Designing an antibody Fv against Weissella acylphosphatase

The target is an acylphosphatase from Weissella, or possibly one domain of it. The binding site spans two loops, the helix following the first, and nearby strand residues.

Target sequence: MQQAVRMNVFGRVQGVGFRWAARQLAERLNIKGYVVNKDDGSVLIEAQGEQADLRKFMAQVEIGPSNGTKVHHVMISSLEVNPEHTVFKIY

Starting antibody: VH: QVQLKESGPDLVQPSQTLSLTCTVSGFSLTSVNVHWVRQPPGKGLEWVGTLFYDGDTDYNSALKSRLSISRDTSKNQVFLKLSSLETEDTAMYYCTRDPDADDDYRAALYWGQGTSVTVSS VL: DIQMTQTTSSLSASLGDRVTFSCRASQDIYNYLNWYQQKPDGTVKLLIFYASNLQSGVPSRFSGSGSGTDYSLTIANLEQEDFATYFCQQFDSKSWTFGSGTKLEIK

Predicted structure:
Amino acid sequence: MQQAVRMNVFGRVQGVGFRWAARQLAERLNIKGYVVNKDDGSVLIEAQGEQADLRKFMAQVEIGPSNGTKVHHVMISSLEVNPEHTVFKIY
Amino acid sequence: QVQLKESGPDLVQPSQTLSLTCTVSGFSLTSVNVHWVRQPPGKGLEWVGTLFYDGDTDYNSALKSRLSISRDTSKNQVFLKLSSLETEDTAMYYCTRDPDADDDYRAALYWGQGTSVTVSS
Amino acid sequence: DIQMTQTTSSLSASLGDRVTFSCRASQDIYNYLNWYQQKPDGTVKLLIFYASNLQSGVPSRFSGSGSGTDYSLTIANLEQEDFATYFCQQFDSKSWTFGSGTKLEIK
């Protein structure tokens, strides 16, 4: 079952390789969407995929997908699946 | 315009503490991570540690007990202190900087010229 | 710590040659690997980031490849300025580690 979420990730999450690690993780789990730095220092992810894979993706993001990252907290909300997401992009 | 310049003593004695300064320009220490890397004569590169833009640090596990990295953001300076010096600490010491946050990969992208430190009695 | 092994300490080659440098990690590093060039004067330059991405300003004759534990840097059509020492470096773990370097010499 395909699901989609928005994640707002707060902490030491910019300039530490977070977006590259998130894309690597997304590719392994067949997650589509994108990741982008926000002006407030947080990272925004929109991610979609199979429910079980998406749960793994979210869990790894909360732990920190790369060394050097320190995630303080993640806000997660549901999204409708967007069929135009065919890859996982870094913006 | 990004520049990093290392400074400090060129000769120190065993058991003393090495104090090096990296003076930076063209960026803010609160926006990007800075690294120290050293190279003993005739040998390869060795990462010493990282100062993150939030002030936190990661240290090479082999050096961690003797190592302190800090900064003064108002003076655009990063400091390296390595205590209990040994002759094996003789090296060229470099400060380096990560790519910009928008590029978001970790690397020693910008390098200072390095400063030579000899630990000898 | 993750160990990076460059078993070849030096290579000899001529202008115009193609050479390949090898680097092996002690565990999977998931393409978190950089390649650096160090000139004889000590100047160090990033060439390749994330295993295969060419850094801005680096000539296209440089390329990176590999995955898992085995990575390579290739220089096609060697030029005079390419005779230098090449280091791989992993950034998968907290502690960065470099390979010992491979020196590229004329002839």
């Amino acid at each position: 079952m395909q699901q989609a979420v928005r994640m707002n990730v707060f902490g030491r999450v910019q300039g530490v390789g977070f977006r590259w690690a998130a894309r690597q993780l997304a590719e392994r789990l067949n997650i589509k969407g994108y990741v982008v730095n926000k002006d407030d220092g947080s990272v925004l992810i929109e991610a979609q995929g199979e429910q079980a894979d998406l749960r793994k993706f979210m869990a790894q993001v909360e732990i920190g997908p790369s060394n050097g990252t320190k995630v303080h907290h993640v806000m997660i909300s549901s999204l409708e699946v967007n069929p135009e997401h065919t890859v996982f992009k870094i913006y | 315009q990004v520049q990093l310049k290392e400074s400090g003593p060129d000769l120190v004695q065993p058991s003393q503490t090495l104090s090096l300064t990296c003076t930076v320009s063209g960026f803010s220490l609160t926006s990007v991570n800075v690294h120290w890397v050293r190279q003993p004569p005739g040998k390869g590169l060795e990462w010493v540690g990282t100062l993150f833009y939030d002030g936190d640090t990661d240290y090479n596990s082999a050096l961690k007990s003797r190592l302190s990295i800090s900064r003064d953001t108002s003076k655009n300076q990063v400091f390296l202190k390595l205590s209990s010096l040994e002759t094996e600490d003789t090296a060229m010491y470099y400060c380096t900087r990560d790519p910009d946050a928008d590029d978001d990969y970790r690397a020693a992208l910008y390098w200072g010229q390095g400063t030579s430190v000899t630990v000898s009695s | 710590d993750i160990q990076m092994t460059q078993t070849t300490s030096s290579l000899s080659a001529s202008l115009g040659d193609r050479v390949t440098f090898s680097c092996r990690a002690s565990q999977d590093i998931y393409n978190y690997l950089n390649w650096y060039q160090q000139k004889p004067d000590g100047t160090v330059k990033l060439l390749i980031f994330y295993a295969s991405n060419l850094q801005s300003g680096v000539p296209s004759r440089f390329s990176g490849s590999g995955s898992g534990t085995d990575y390579s840097l290739t220089i096609a059509n060697l030029e005079q300025e390419d005779f230098a020492t090449y280091f791989c470096q992993q950034f998968d773990s907290k502690s960065w580690t470099f390979g010992s370097g491979t020196k590229l010499e004329i002839k």

Residues are numbered sequentially along each chain, without an antibody numbering scheme. All structures and binding outcomes here are computed rather than measured. Each mutant is made from and compared with the template, the best design so far.

1. What does heavy-chain p.Asp103Ser do in CDR-H3? Prediction: the modelled interface deteriorates, and the template stays. The Asp103 backbone hydrogen-bonds to target Trp20, whereas serine only grazes target Arg19. Neighbouring Asp104 also loses backbone partners at target Gly15 and Val16, suggesting that the loop shifts.

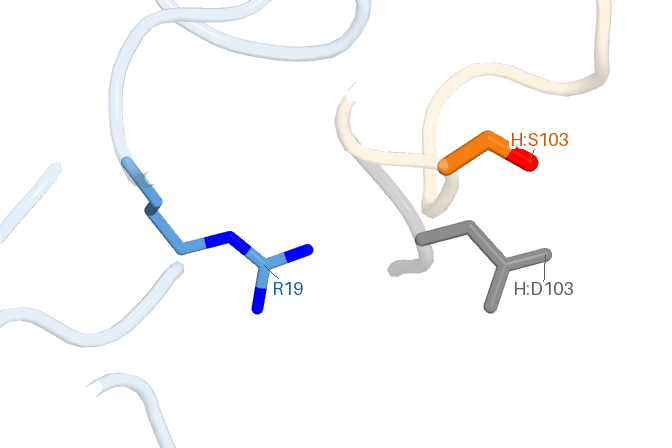
Heavy-chain p.Asp103Ser beside target Arg19, with the old side chain gray, the new one orange and target residues blue. Throughout, dashed lines are the polar contacts of just the one model drawn; a bond that most other predictions lack is treated as absent in the text.

2. How does light-chain p.Tyr32Leu fare in CDR-L1? Prediction: it is tolerated, with no clear change, and is not adopted. Tyrosine rests against target Ala21, while the shorter leucine makes no lasting contact. That patch of packing seems to contribute little here.

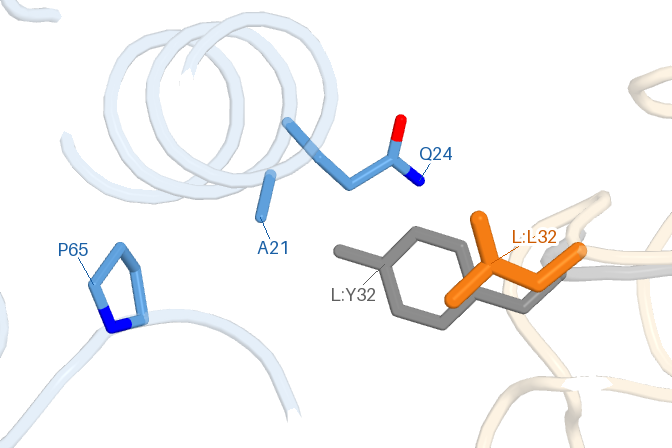
Light-chain p.Tyr32Leu near target Ala21, Gln24 and Pro65.

3. What follows from light-chain p.Ser93Asp in CDR-L3? Prediction: the modelled interface is essentially unchanged, as is the template. Both residues merely brush target Asn67, so the added charge apparently finds no partner.

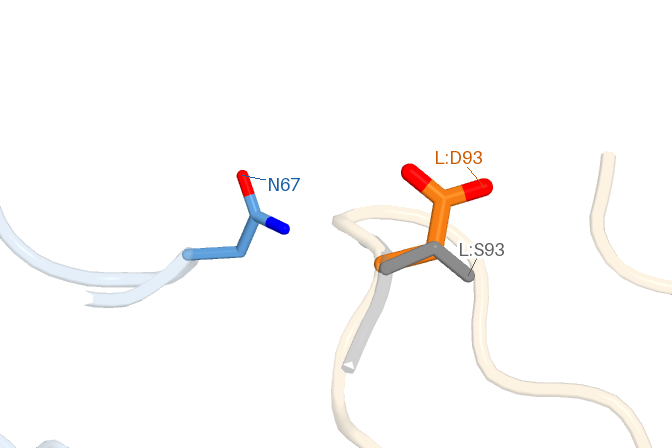
Light-chain p.Ser93Asp near target Asn67.

4. What about heavy-chain p.Asp104Ser + light-chain p.Tyr30Phe, in CDR-H3 and CDR-L1? Prediction: the pair is severely damaging and is dropped. Asp104 hydrogen-bonds to the target backbone from Gly15 through Arg19 and forms a salt bridge with Arg19; Tyr30 lies against target Arg28. The mutant cannot be placed reliably. A carboxylate suits a row of backbone NH groups, making its loss the likelier cause, though neither mutation is tested alone.

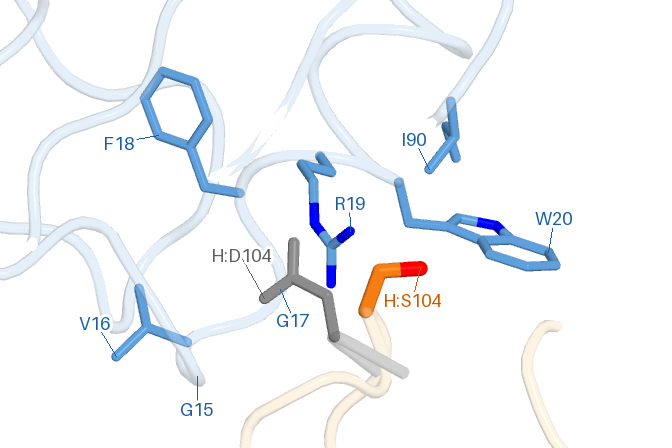
Heavy-chain p.Asp104Ser with the target stretch from Gly15 to Trp20.

5. How does heavy-chain p.Phe52Trp + p.Asp103Trp behave, in CDR-H2 and CDR-H3? Prediction: the modelled interface deteriorates sharply, so the template stands. Phe52 sits against target Arg12 and Gly68, and the Asp103 backbone bonds to target Trp20. With two bulky indoles, no trustworthy binding arrangement emerges. Crowding is plausible, but the blame cannot be divided.

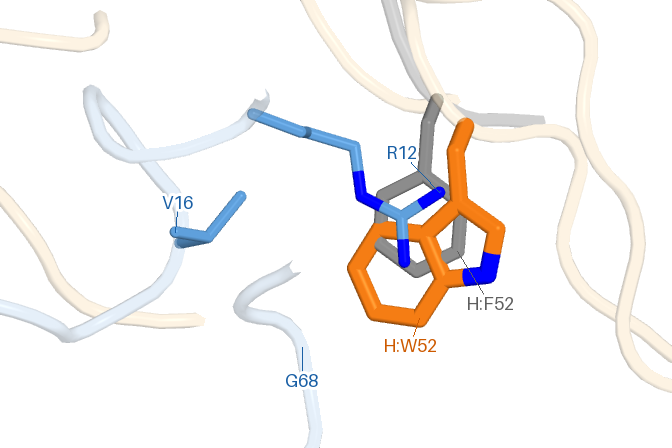
Heavy-chain p.Phe52Trp near target Arg12, Val16 and Gly68.

6. What does light-chain p.Phe91His + p.Asp92Lys do in CDR-L3? Prediction: the modelled interface improves, and this mutant becomes the template. Phe91 has no stable target contact, but His91 makes a backbone hydrogen bond to target Asn67, and Lys92 keeps the one Asp92 makes. Since these bonds use the main chain, the pair may help by repositioning the loop.

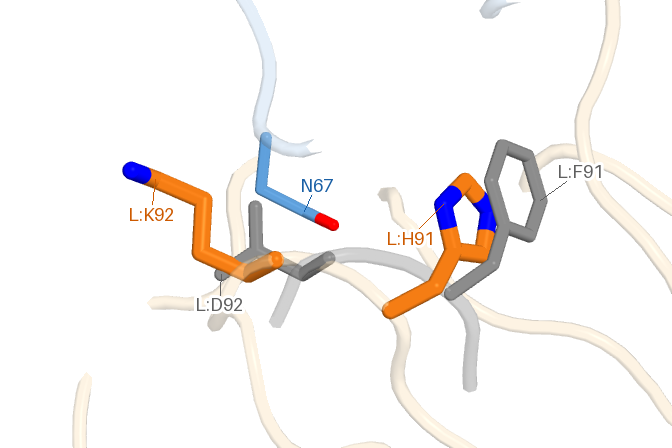
Light-chain p.Phe91His + p.Asp92Lys beside target Asn67.

7. What comes of heavy-chain p.Asp54Glu + light-chain p.Tyr32His, in CDR-H2 and CDR-L1? Prediction: affinity decreases steeply, and both are discarded. Glu54 still touches target Arg12 but loses aspartate's salt bridge, while His32 keeps the packing on target Ala21. Light-chain Asp28 gains a salt bridge to target Arg28, but Tyr30 and Lys92 lose backbone bonds to target Gln24 and Asn67. Glutamate's extra length may misplace its charge, although histidine could also contribute.

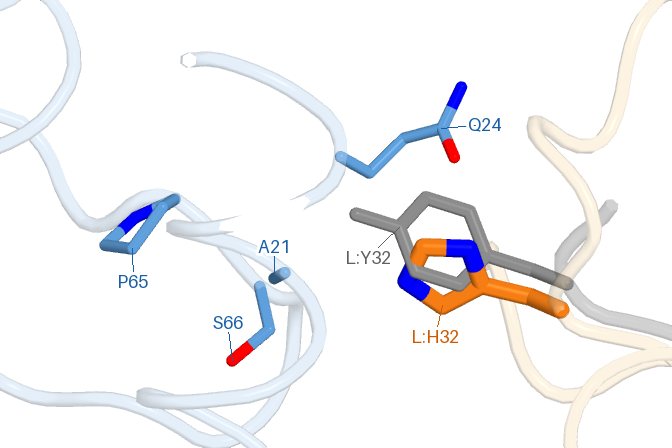
Light-chain p.Tyr32His near target Ala21, Gln24, Pro65 and Ser66.

8. How does heavy-chain p.Tyr53Asn + p.Tyr105Leu fare, in CDR-H2 and CDR-H3? Prediction: it is highly damaging, and the template remains. Tyr53 leans on target Arg12 and hydrogen-bonds to the Gln14 backbone; Tyr105 only skims target Gly17 and Trp20. The mutant has no dependable docked position. Asparagine probably cannot replace the ring's reach and surface, but its effect is not isolated.

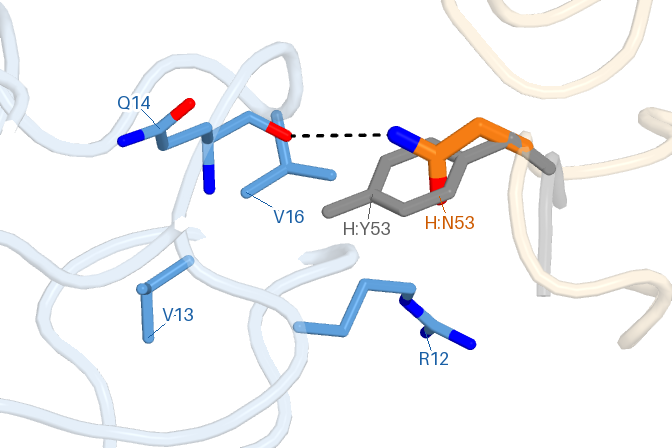
Heavy-chain p.Tyr53Asn near target Arg12, Val13, Gln14 and Val16.

9. What happens with heavy-chain p.Asn33Asp + p.Phe52Trp, in CDR-H1 and CDR-H2? Prediction: affinity decreases greatly, and the mutant is set aside. Asn33 hydrogen-bonds to the target Gly15 backbone; aspartate, lacking an amide donor, does not. Trp52 adds target Val16 to the Arg12 and Gly68 contacts, yet light-chain Tyr30 and Tyr32 lose their packing. Either mutation might tilt the antibody.

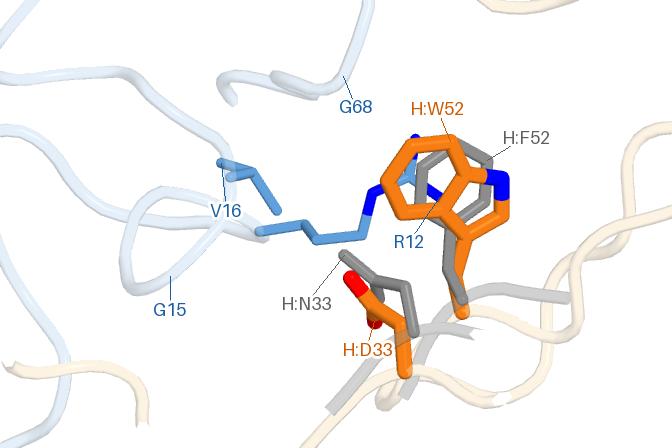
Heavy-chain p.Asn33Asp + p.Phe52Trp near target Arg12, Gly15, Val16 and Gly68.

10. What is the effect of heavy-chain p.Arg106Tyr in CDR-H3? Prediction: the modelled interface deteriorates, leaving the template in place. Arginine contacts target Val16 and hydrogen-bonds to Asn67, whereas tyrosine rests on Gly68. Heavy-chain Tyr105 gains packing on target Trp20, and light-chain Tyr32 bonds to the target Pro65 backbone, but in this setting the gains apparently fall short.

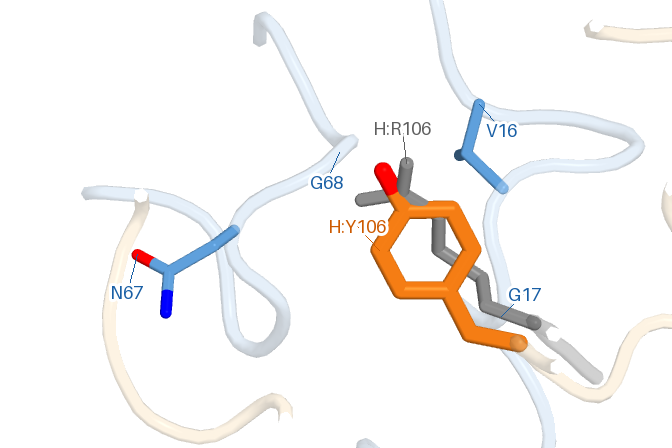
Heavy-chain p.Arg106Tyr near target Val16, Gly17, Asn67 and Gly68.

11. What does light-chain p.Tyr50Trp bring to CDR-L2? Prediction: it is advantageous and joins the template. Tyrosine packs against target Trp20 alone, while tryptophan also covers Ala21 and Gln24. Light-chain Tyr32 gains a hydrogen bond to the target Pro65 backbone. The broader ring seems to suit this helix face.

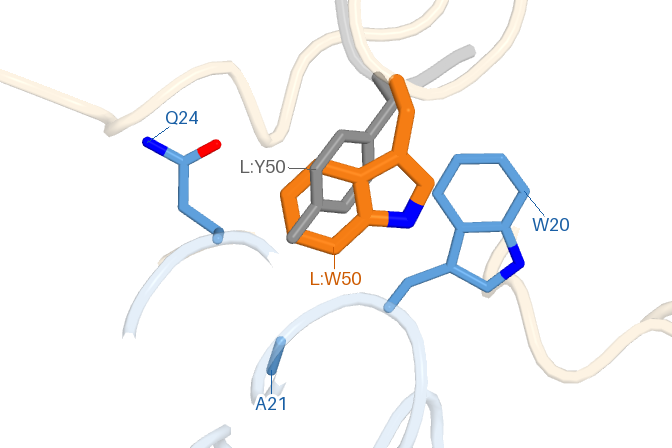
Light-chain p.Tyr50Trp beside target Trp20, Ala21 and Gln24.

12. How does heavy-chain p.Asp56Arg behave in CDR-H2? Prediction: affinity decreases drastically, so aspartate stays. Asp56 forms salt bridges with target Arg12 and Lys70, whereas arginine hardly reaches Arg12. Reversing the charge probably turns attraction into repulsion.

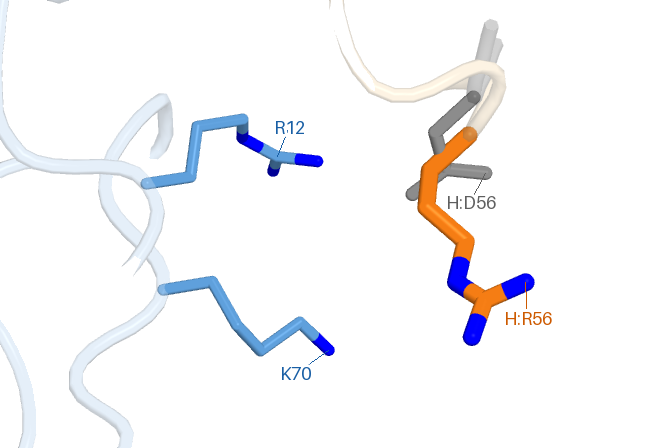
Heavy-chain p.Asp56Arg near target Arg12 and Lys70.

13. What about heavy-chain p.Asp54Tyr in CDR-H2? Prediction: the modelled interface deteriorates badly, and the template holds. Tyrosine packs against target Arg12 but cannot form the salt bridge, and neighbouring Tyr53 loses its Arg12 packing. Together with the glutamate mutant, this suggests that both charge and short reach matter.

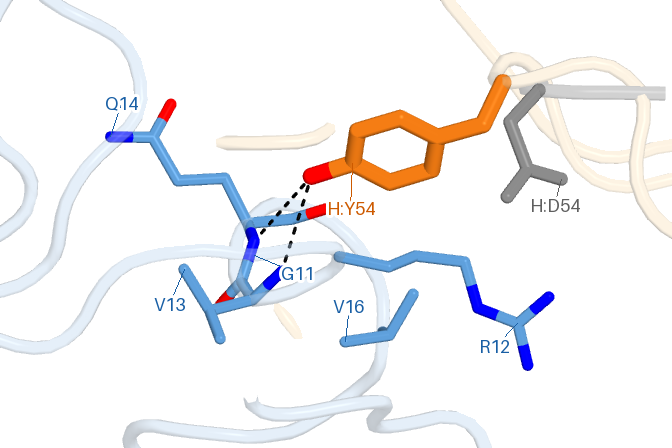
Heavy-chain p.Asp54Tyr near target Gly11 through Gln14 and Val16.

14. What follows from heavy-chain p.Ala101Pro + p.Arg106Tyr in CDR-H3? Prediction: affinity increases, giving a new template. Pro101 gives up alanine's backbone bond to target Arg19, and Tyr106 retains arginine's packing on target Val16. Heavy-chain Asp103 loses its bond to target Trp20, while Asp104 trades bonds to target Val16 and Gly17 for Gly15 packing and an Asn37 bond. Light-chain Asn31 now bonds to target Gln24. Tyr106 alone was unfavourable earlier, so proline may reshape the loop to accommodate it, though the template has also acquired light-chain Trp50.

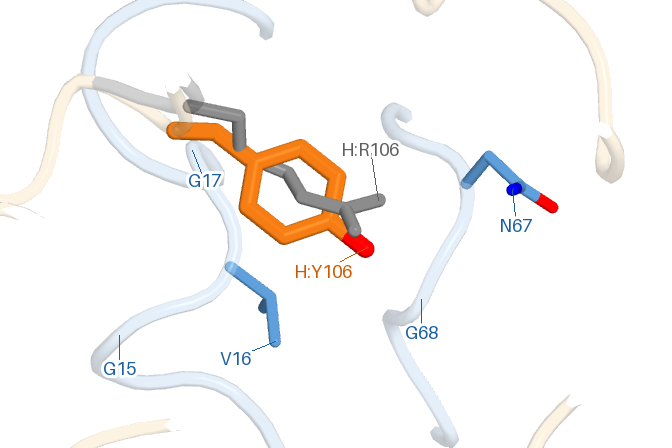
Heavy-chain p.Arg106Tyr near target Gly15, Val16, Gly17, Asn67 and Gly68.

15. How does heavy-chain p.Asn33Arg + p.Tyr105Lys fare, in CDR-H1 and CDR-H3? Prediction: it is strongly damaging and is not kept. Arg33 exchanges the target Gly15 hydrogen bond for Val16 packing, and Lys105 still contacts target Trp20. Heavy-chain Asp103 and Asp104 regain earlier bonds, but Asp104 loses its Gly15 packing and main-chain bond to Gly17, and Asp54 its Arg12 packing. Added positive charge may suit this arginine-rich site poorly.

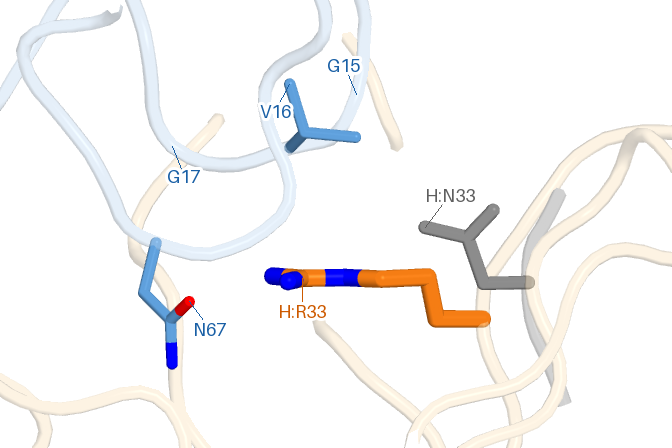
Heavy-chain p.Asn33Arg near target Gly15, Val16, Gly17 and Asn67.

The best design is mutant 14, carrying heavy-chain p.Ala101Pro + p.Arg106Tyr and light-chain p.Tyr50Trp + p.Phe91His + p.Asp92Lys. Its interface is confidently modelled and predicted to be far better than the starting one.

Final antibody: VH: QVQLKESGPDLVQPSQTLSLTCTVSGFSLTSVNVHWVRQPPGKGLEWVGTLFYDGDTDYNSALKSRLSISRDTSKNQVFLKLSSLETEDTAMYYCTRDPDPDDDYYAALYWGQGTSVTVSS VL: DIQMTQTTSSLSASLGDRVTFSCRASQDIYNYLNWYQQKPDGTVKLLIFWASNLQSGVPSRFSGSGSGTDYSLTIANLEQEDFATYFCQQHKSKSWTFGSGTKLEIK

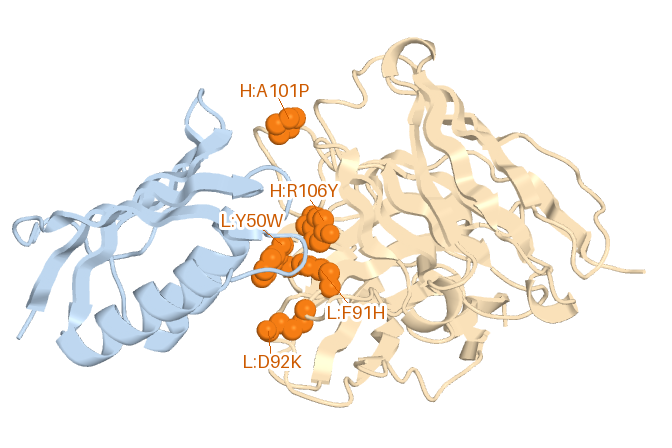
The final complex, with the target pale blue, the antibody pale orange and mutated side chains as orange spheres.

What does this target want? The predictions favor short acidic side chains facing its positive charges: heavy-chain Asp54 and Asp56 at target Arg12 and Lys70, and Asp104 at Arg19 and the preceding loop backbone. Around that loop they favor keeping heavy-chain Asn33 as a hydrogen-bond partner and Phe52 and Tyr53 as aromatic packing, although that evidence comes from double mutants. The target's Trp20 helix face suits a broad ring, light-chain Trp50. Light-chain His91 with Lys92, and heavy-chain Pro101 with Tyr106, are supported only as pairs. The predictions argue against reversing the charge at heavy-chain 56, lengthening the side chain at 54, or replacing Asp103 with serine, and they caution against tryptophan at 52.